Biochemist: The target is a death-on-curing family toxin from a type II toxin-antitoxin system, and the binder is an 81-residue minibinder.

Target: MSECIHITANDIRNFHRYALKMYGGIEGETSPGLIEYVAEVPYYPVYGVDRYPTIFDKAAYYLKAFTDNQYFSDGNKRTGVLCAITLLDVNGFELMLDPMELYEYTMLTANKKITSINDIANFLKANVKQIF

Starting binder: GKEELLKEAIEVAKKSGLSQKTKEEFLKYFRQLKDKVPDEALQYAIDAFAKQKSDAISPVVIVTDAPLAYDDKEARKNGLN

This is the structural model for those sequences.
């Protein structure tokens, strides 16, 4: 059984607060209970199937989910980036992209030009250095 | 201009209490962005780095989020027209 460090709904809300504190934006969640659900999706199998088996699949889920959806009134893209990078980092992987590469890829996912979890996971995996 | 913003970024990094690695990475990434994004996005990056109190948030995120935030603010202004 594979163990990884999770990010939680509380972590996601803290990342969102950081994004708004640093760069501004409108506060608010669009639906009660939705962040709790979204936070847990990558870690729990459905009918015994692990939908996001690798840490890169889990990070890809967070990036795609927050660039596809308005879980918060503002700052969703920034929150998604922070979720994905932090999940990788706490699990021993440092993202090696420069900011323009990360910005451009994030915008491709937000604009629905890249929609596959597998494609996003492979992109992330190709661009990390293992720390531990 | 862009050169004045770079001078400001260097001064903010010098005054920062963050690690030398974090300062060096911020300036590296700031220089990579300098000629590719509007001046206002660069100012956002400078202001955000100046507010940073710990090394917990990687400079790549700090610098990436600046144009993301700029785009969001511009979309909101234009959507209000």
């Amino acid at each position: 059984m594979s163990e990884c460090i999770h990010i939680t709904a509380n972590d996601i809300r803290n990342f969102h607060r950081y994004a708004l504190k640093m760069y501004g934006g409108i506060e608010g969640e669009t639906s009660p209970g939705l962040i709790e659900y979204v936070a847990e999706v990558p870690y729990y199998p459905v009918y015994g199937v692990d939908r996001y088996p690798t840490i890169f699949d889990k990070a890809a889920y967070y990036l795609k989910a927050f660039t596809d959806n308005q879980y918060f009134s503002d700052g969703n893209k920034r929150t998604g980036v922070l979720c994905a990078i932090t999940l990788l980092d706490v699990n021993g992987f440092e993202l090696m992209l420069d900011p323009m590469e990360l910005y451009e890829y994030t915008m491709l996912t937000a604009n629905k030009k890249i929609t596959s979890i597998n494609d996003i996971a492979n992109f992330l995996k190709a661009n990390v250095k293992q720390i531990f | 201009g862009k050169e004045e913003l770079l001078k400001e970024a260097i001064e903010v990094a010098k005054k920062s209490g963050l690690s030398q690695k974090t300062k060096e990475e911020f300036l590296k990434y700031f220089r990579q962005l300098k000629d590719k994004v509007p001046d206002e996005a660069l100012q956002y990056a400078i202001d955000a780095f100046a507010k940073q109190k710990s090394d917990a948030i990687s400079p790549v995120v700090i610098v990436t989020d600046a144009p993301l935030a700029y785009d969001d603010k511009e979309a909101r202004k234009n959507g209000l027209n």

Where does it sit?

Structural biologist: On a mostly helical surface that includes target Y18, M22 and Y23, the basic pair K77 and R78, and the stretch from D98 to M107. Every structure and outcome here is computed, with none measured at the bench. Each step compares a binder mutation with the parent, the best design so far.

Biochemist: What does V63Q do?

Structural biologist: Binder V63, in helix 4, rests against target P99. The mutation is predicted to be damaging. No reliable pose emerges, perhaps because a longer, polar side chain suits the proline ring poorly.

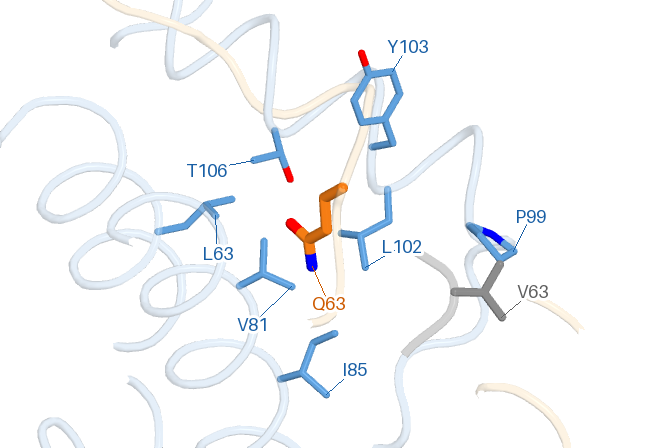
V63Q overlaid on the parent's pose near target I85, P99 and L102, with the old side chain gray, the new one orange and target residues blue. In every panel, a dashed line is a polar contact in that particular model; the text follows the consensus of the predictions, so the two can differ.

Biochemist: And A48Y, in helix 3?

Structural biologist: The alanine touches target Y23. The modelled interaction gets weaker, and the binder's placement becomes uncertain. There may be too little room for a ring.

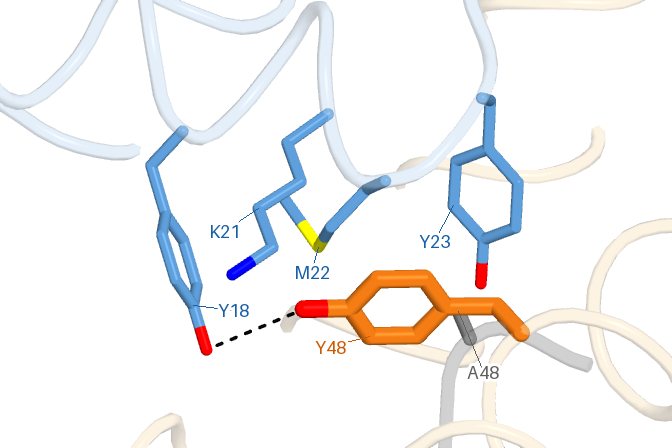
A48Y beside target Y18, M22 and Y23.

Biochemist: What about A66E?

Structural biologist: This helix 4 alanine also lies against target Y23. Glutamate brings a predicted loss, with no dependable pose. Burying a charge beside that ring is probably costly.

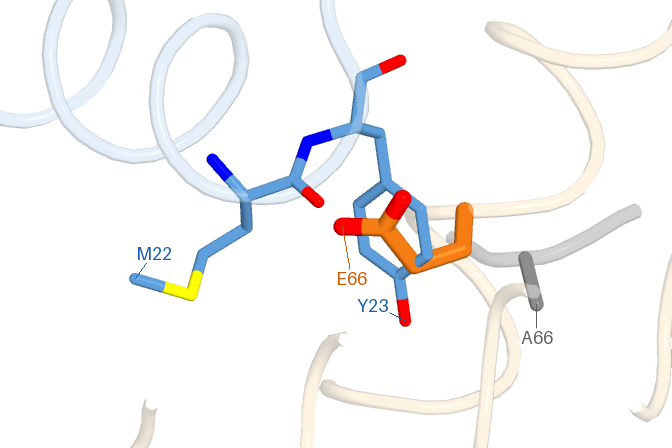
A66E overlaid on the parent's pose near target M22 and Y23.

Biochemist: How does L68I fare?

Structural biologist: Binder L68, in helix 4, reaches target K77, R78, Y103, T106 and M107. The swap is predicted to be tolerated, with no real gain, so the parent stays. Isoleucine keeps K77, R78 and Y103, which apparently supply enough nonpolar contact.

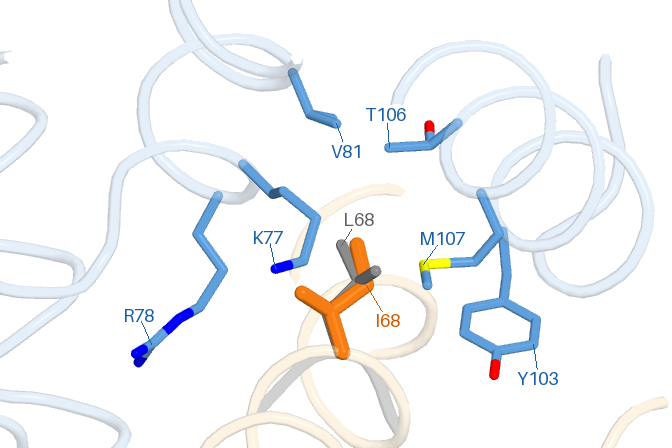
L68I among target K77, R78, Y103, T106 and M107.

Biochemist: And I57F?

Structural biologist: That loop isoleucine nestles against target Y18 and L82. Here the modelled interaction weakens. The binder finds no clear position, possibly because a rigid ring fits worse than a branched chain.

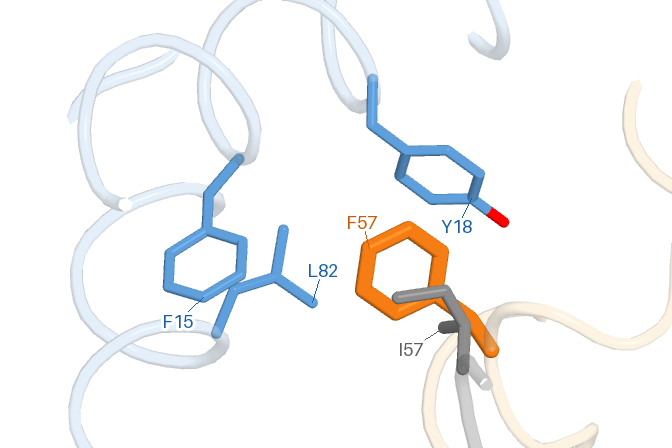
I57F near target F15, Y18 and L82.

Biochemist: What happens with L68A?

Structural biologist: The leucine spans target K77, R78, Y103, T106 and M107. Alanine is predicted to be damaging and leaves the pose unresolved. Since isoleucine serves, the position seems to need hydrophobic bulk.

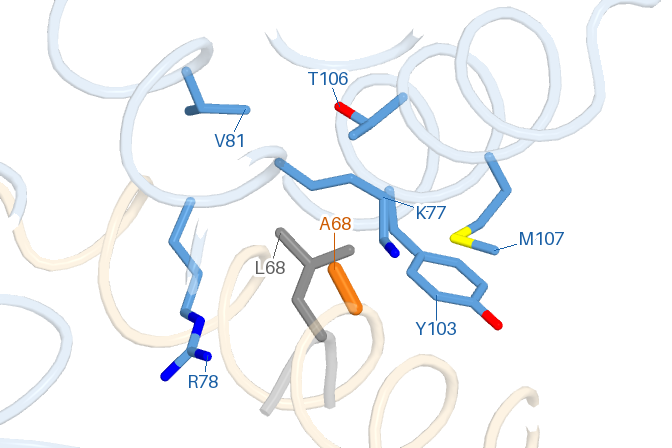
L68A among target K77, R78, Y103, T106 and M107.

Biochemist: And V60W?

Structural biologist: Binder V60, in helix 4, contacts target D98 and P99. The result is a predicted loss, without a trustworthy pose. Tryptophan may overfill a space suited to a compact nonpolar group.

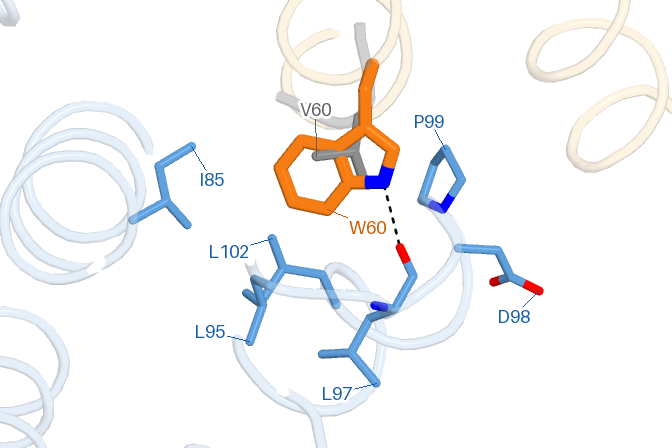
V60W near target L97, D98, P99 and L102.

Biochemist: What of K51R?

Structural biologist: This helix 3 lysine hydrogen-bonds to the backbone of target K21 and M22, and leans on M22. Arginine weakens the modelled interaction, and no convincing arrangement appears. The charge is unchanged, so the broader tip may be the problem.

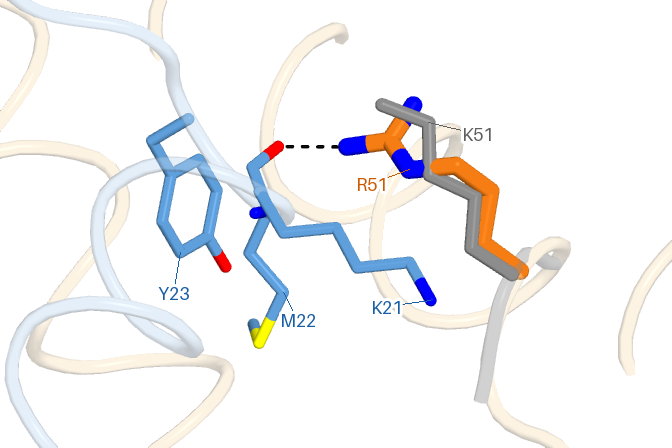
K51R beside target K21, M22 and Y23.

Biochemist: And I57W?

Structural biologist: The isoleucine lies against target Y18 and L82. Tryptophan is predicted to be damaging, with the docking left in doubt. Together with phenylalanine, it suggests that aromatics fit badly here.

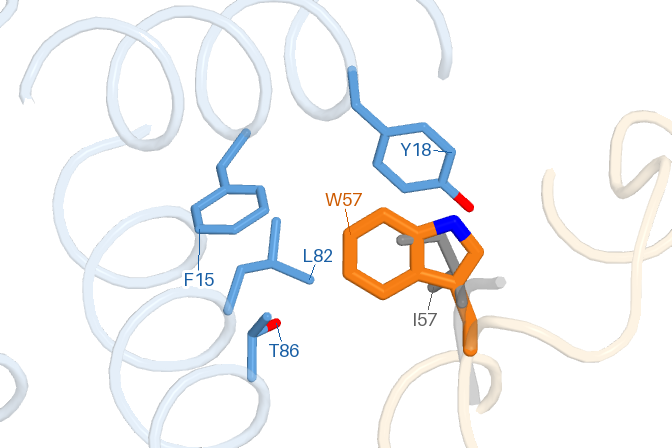
I57W near target F15, Y18, L82 and T86.

Biochemist: What does L33M do?

Structural biologist: Binder L33, in helix 2, touches target P99 and M100. The modelled interaction gets stronger, and this becomes the parent. Methionine keeps only M100, which binder V37 now also meets, while binder Y44 and A66 lose target Y23. The contacts don't readily explain the gain.

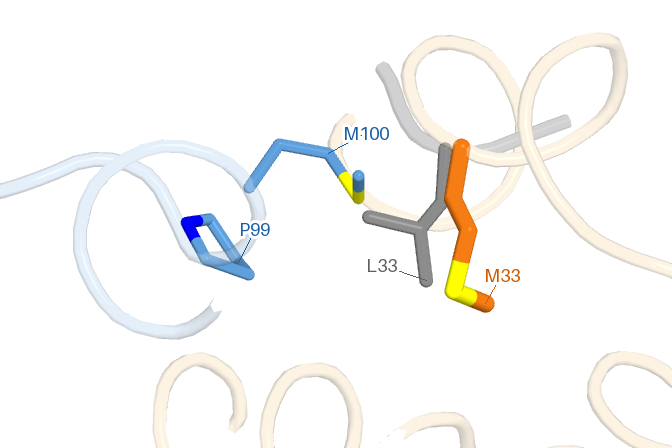
L33M beside target P99 and M100.

Biochemist: And A48Y on this parent?

Structural biologist: The alanine now touches both target M22 and Y23. The predicted loss is large, and the pose is again uncertain. Crowding remains the likely cause.

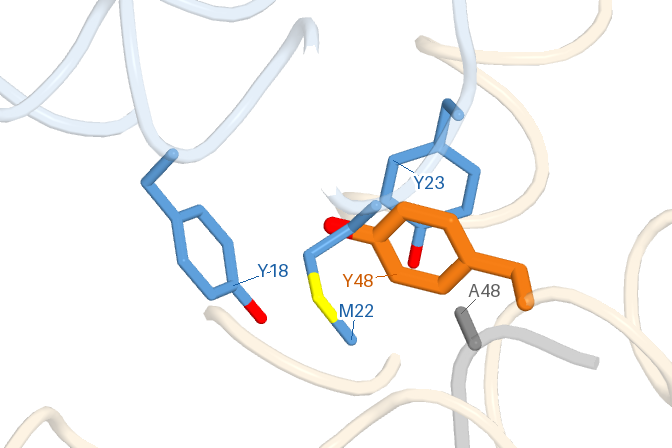
A48Y overlaid on the parent's pose near target Y18, M22 and Y23.

Biochemist: How about D72Y?

Structural biologist: Binder D72, in helix 4, forms salt bridges with target K77 and R78, though it sits near the like-charged target D74. The modelled interaction gets much weaker, with no credible pose. Losing the bridges, or adding bulk, presumably outweighs any relief of repulsion.

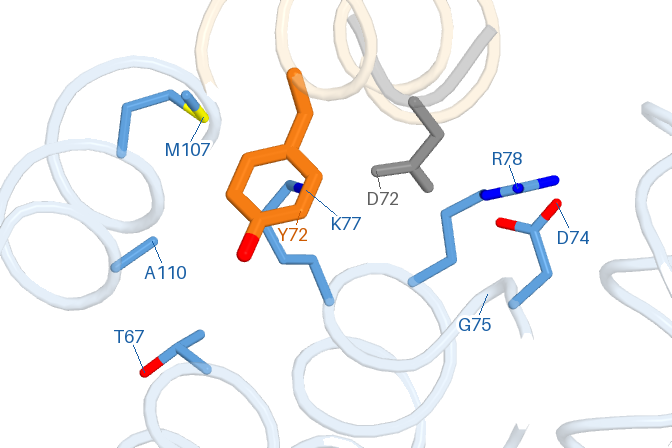
D72Y overlaid on the parent's pose near target D74, K77 and R78.

Biochemist: And V60N?

Structural biologist: In this parent the valine contacts target P99. Asparagine is predicted to be severely damaging, and the binder has no settled placement. With the tryptophan result, this suggests that both size and nonpolar character matter.

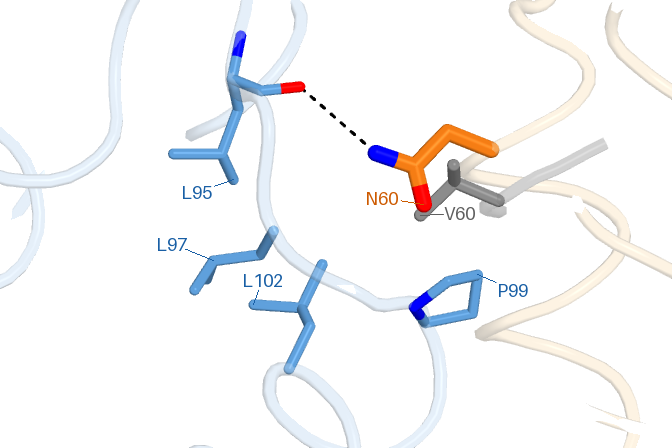
V60N near target L95, L97, P99 and L102.

Biochemist: What comes of Y29F?

Structural biologist: This helix 2 tyrosine rests on target P99. A large predicted loss follows, with no reliable pose. Only the hydroxyl is removed, and it has no evident hydrogen bond to the target, so the reason is unclear.

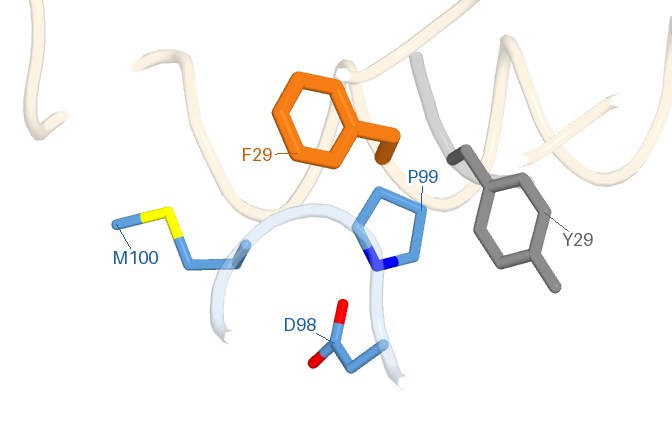
Y29F beside target D98, P99 and M100.

Biochemist: And A48L?

Structural biologist: The alanine sits against target M22 and Y23. Leucine makes the modelled interaction weaker. It keeps both contacts, while binder M33 gains target P99 and binder Y44 regains target Y23. However, hydrogen bonds vanish between binder K51 and the target K21 backbone, and between the binder I62 backbone and target Y23. As with tyrosine, extra bulk probably disturbs a close fit.

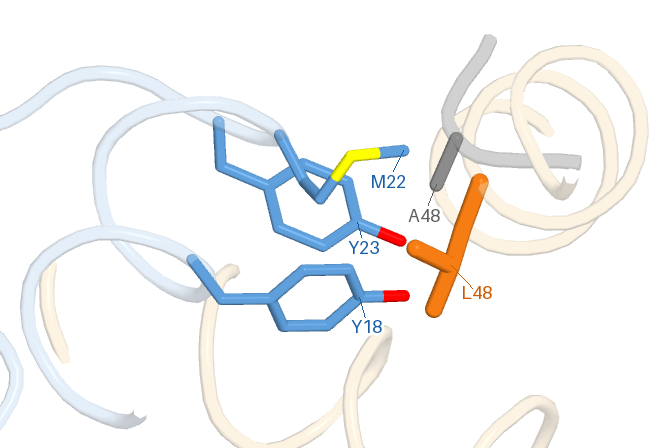
A48L beside target Y18, M22 and Y23.

Biochemist: What about P67M?

Structural biologist: Binder P67, in helix 4, touches only target Y103. The mutation is predicted to be strongly advantageous and joins L33M in the parent. Methionine keeps Y103 and adds target P99 and M100, likely filling out a hydrophobic patch; removing proline may also help the helix. Among other shifts, binder Y29 picks up target D98 and binder Q52 packs against target Y18, while binder V37 leaves target M100.

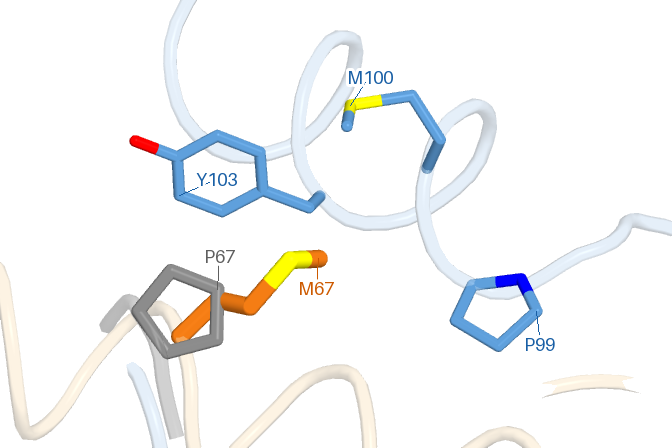
P67M against target P99, M100 and Y103.

Biochemist: And K73Q?

Structural biologist: This helix 4 lysine has no persistent target contact in the current parent. Glutamine is predicted to be tolerated, leaving things about level, and is not kept. It makes no lasting contact either, which probably explains the indifference.

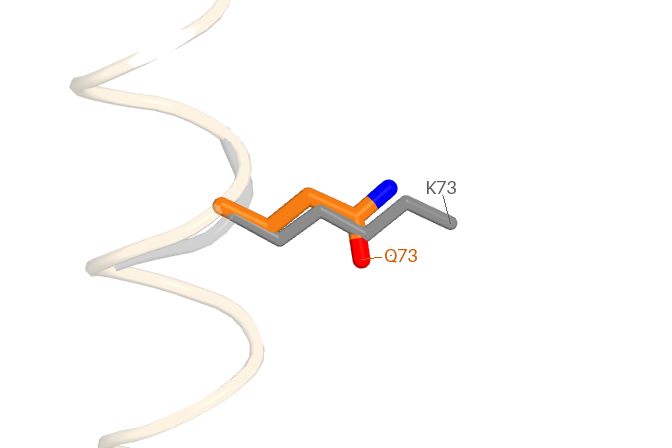
K73Q, with no target residue close enough to be drawn.

Biochemist: What does D65L do?

Structural biologist: Binder D65, in helix 4, lies against target Y23 and R78, without a salt bridge. This is a predicted gain, and it is carried forward. Leucine keeps both neighbours and adds target V81 and L82, although binder V61 loses V81 and binder I57 loses L82. A nonpolar side chain seems to suit this hollow better than a carboxylate.

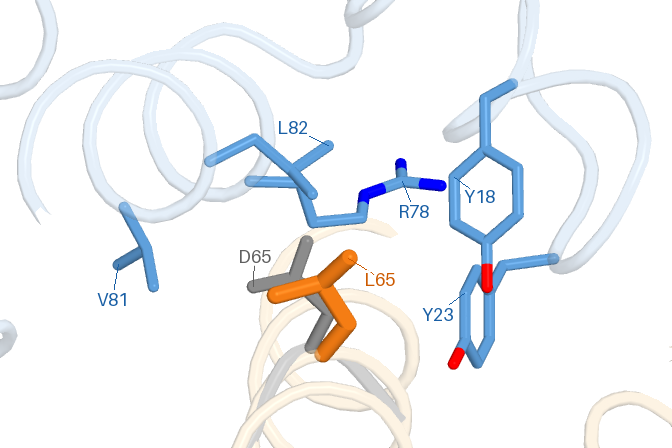
D65L among target Y23, R78, V81 and L82.

Biochemist: Which design is best overall?

Structural biologist: The one with L33M+D65L+P67M. Its modelled interaction is much stronger than the starting design's, and its interface is predicted with confidence.

Final binder: GKEELLKEAIEVAKKSGLSQKTKEEFLKYFRQMKDKVPDEALQYAIDAFAKQKSDAISPVVIVTLAMLAYDDKEARKNGLN

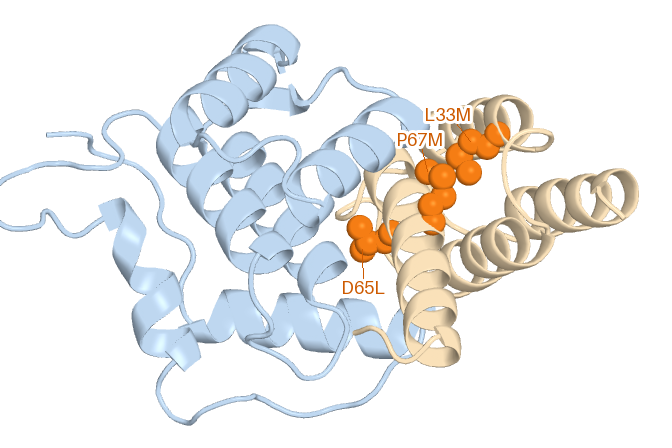
The final complex, with the target pale blue, the binder pale orange and the side chains of L33M, D65L and P67M as orange spheres.

Biochemist: So what does this target want from a binder?

Structural biologist: The predictions favor a largely hydrophobic helix 4 carrying the interface. That means leucine at binder 65 against target V81 and L82, methionine at 67 across target P99, M100 and Y103, and leucine or isoleucine at 68. They favor compact nonpolar residues at binder 57, 60 and 63, and alanines at 48 and 66 beside target Y23. In helix 2, they prefer tyrosine at 29 and methionine at 33, for less clear reasons.

For polar contacts, they favor binder K51 at the target backbone and binder D72 facing target K77 and R78, while 73 accepts lysine or glutamine. They disfavor added bulk at binder 48, aromatics at 57, 60 or 72, polar replacements at 60, 63 or 66, arginine at 51, and trimming 68 to alanine.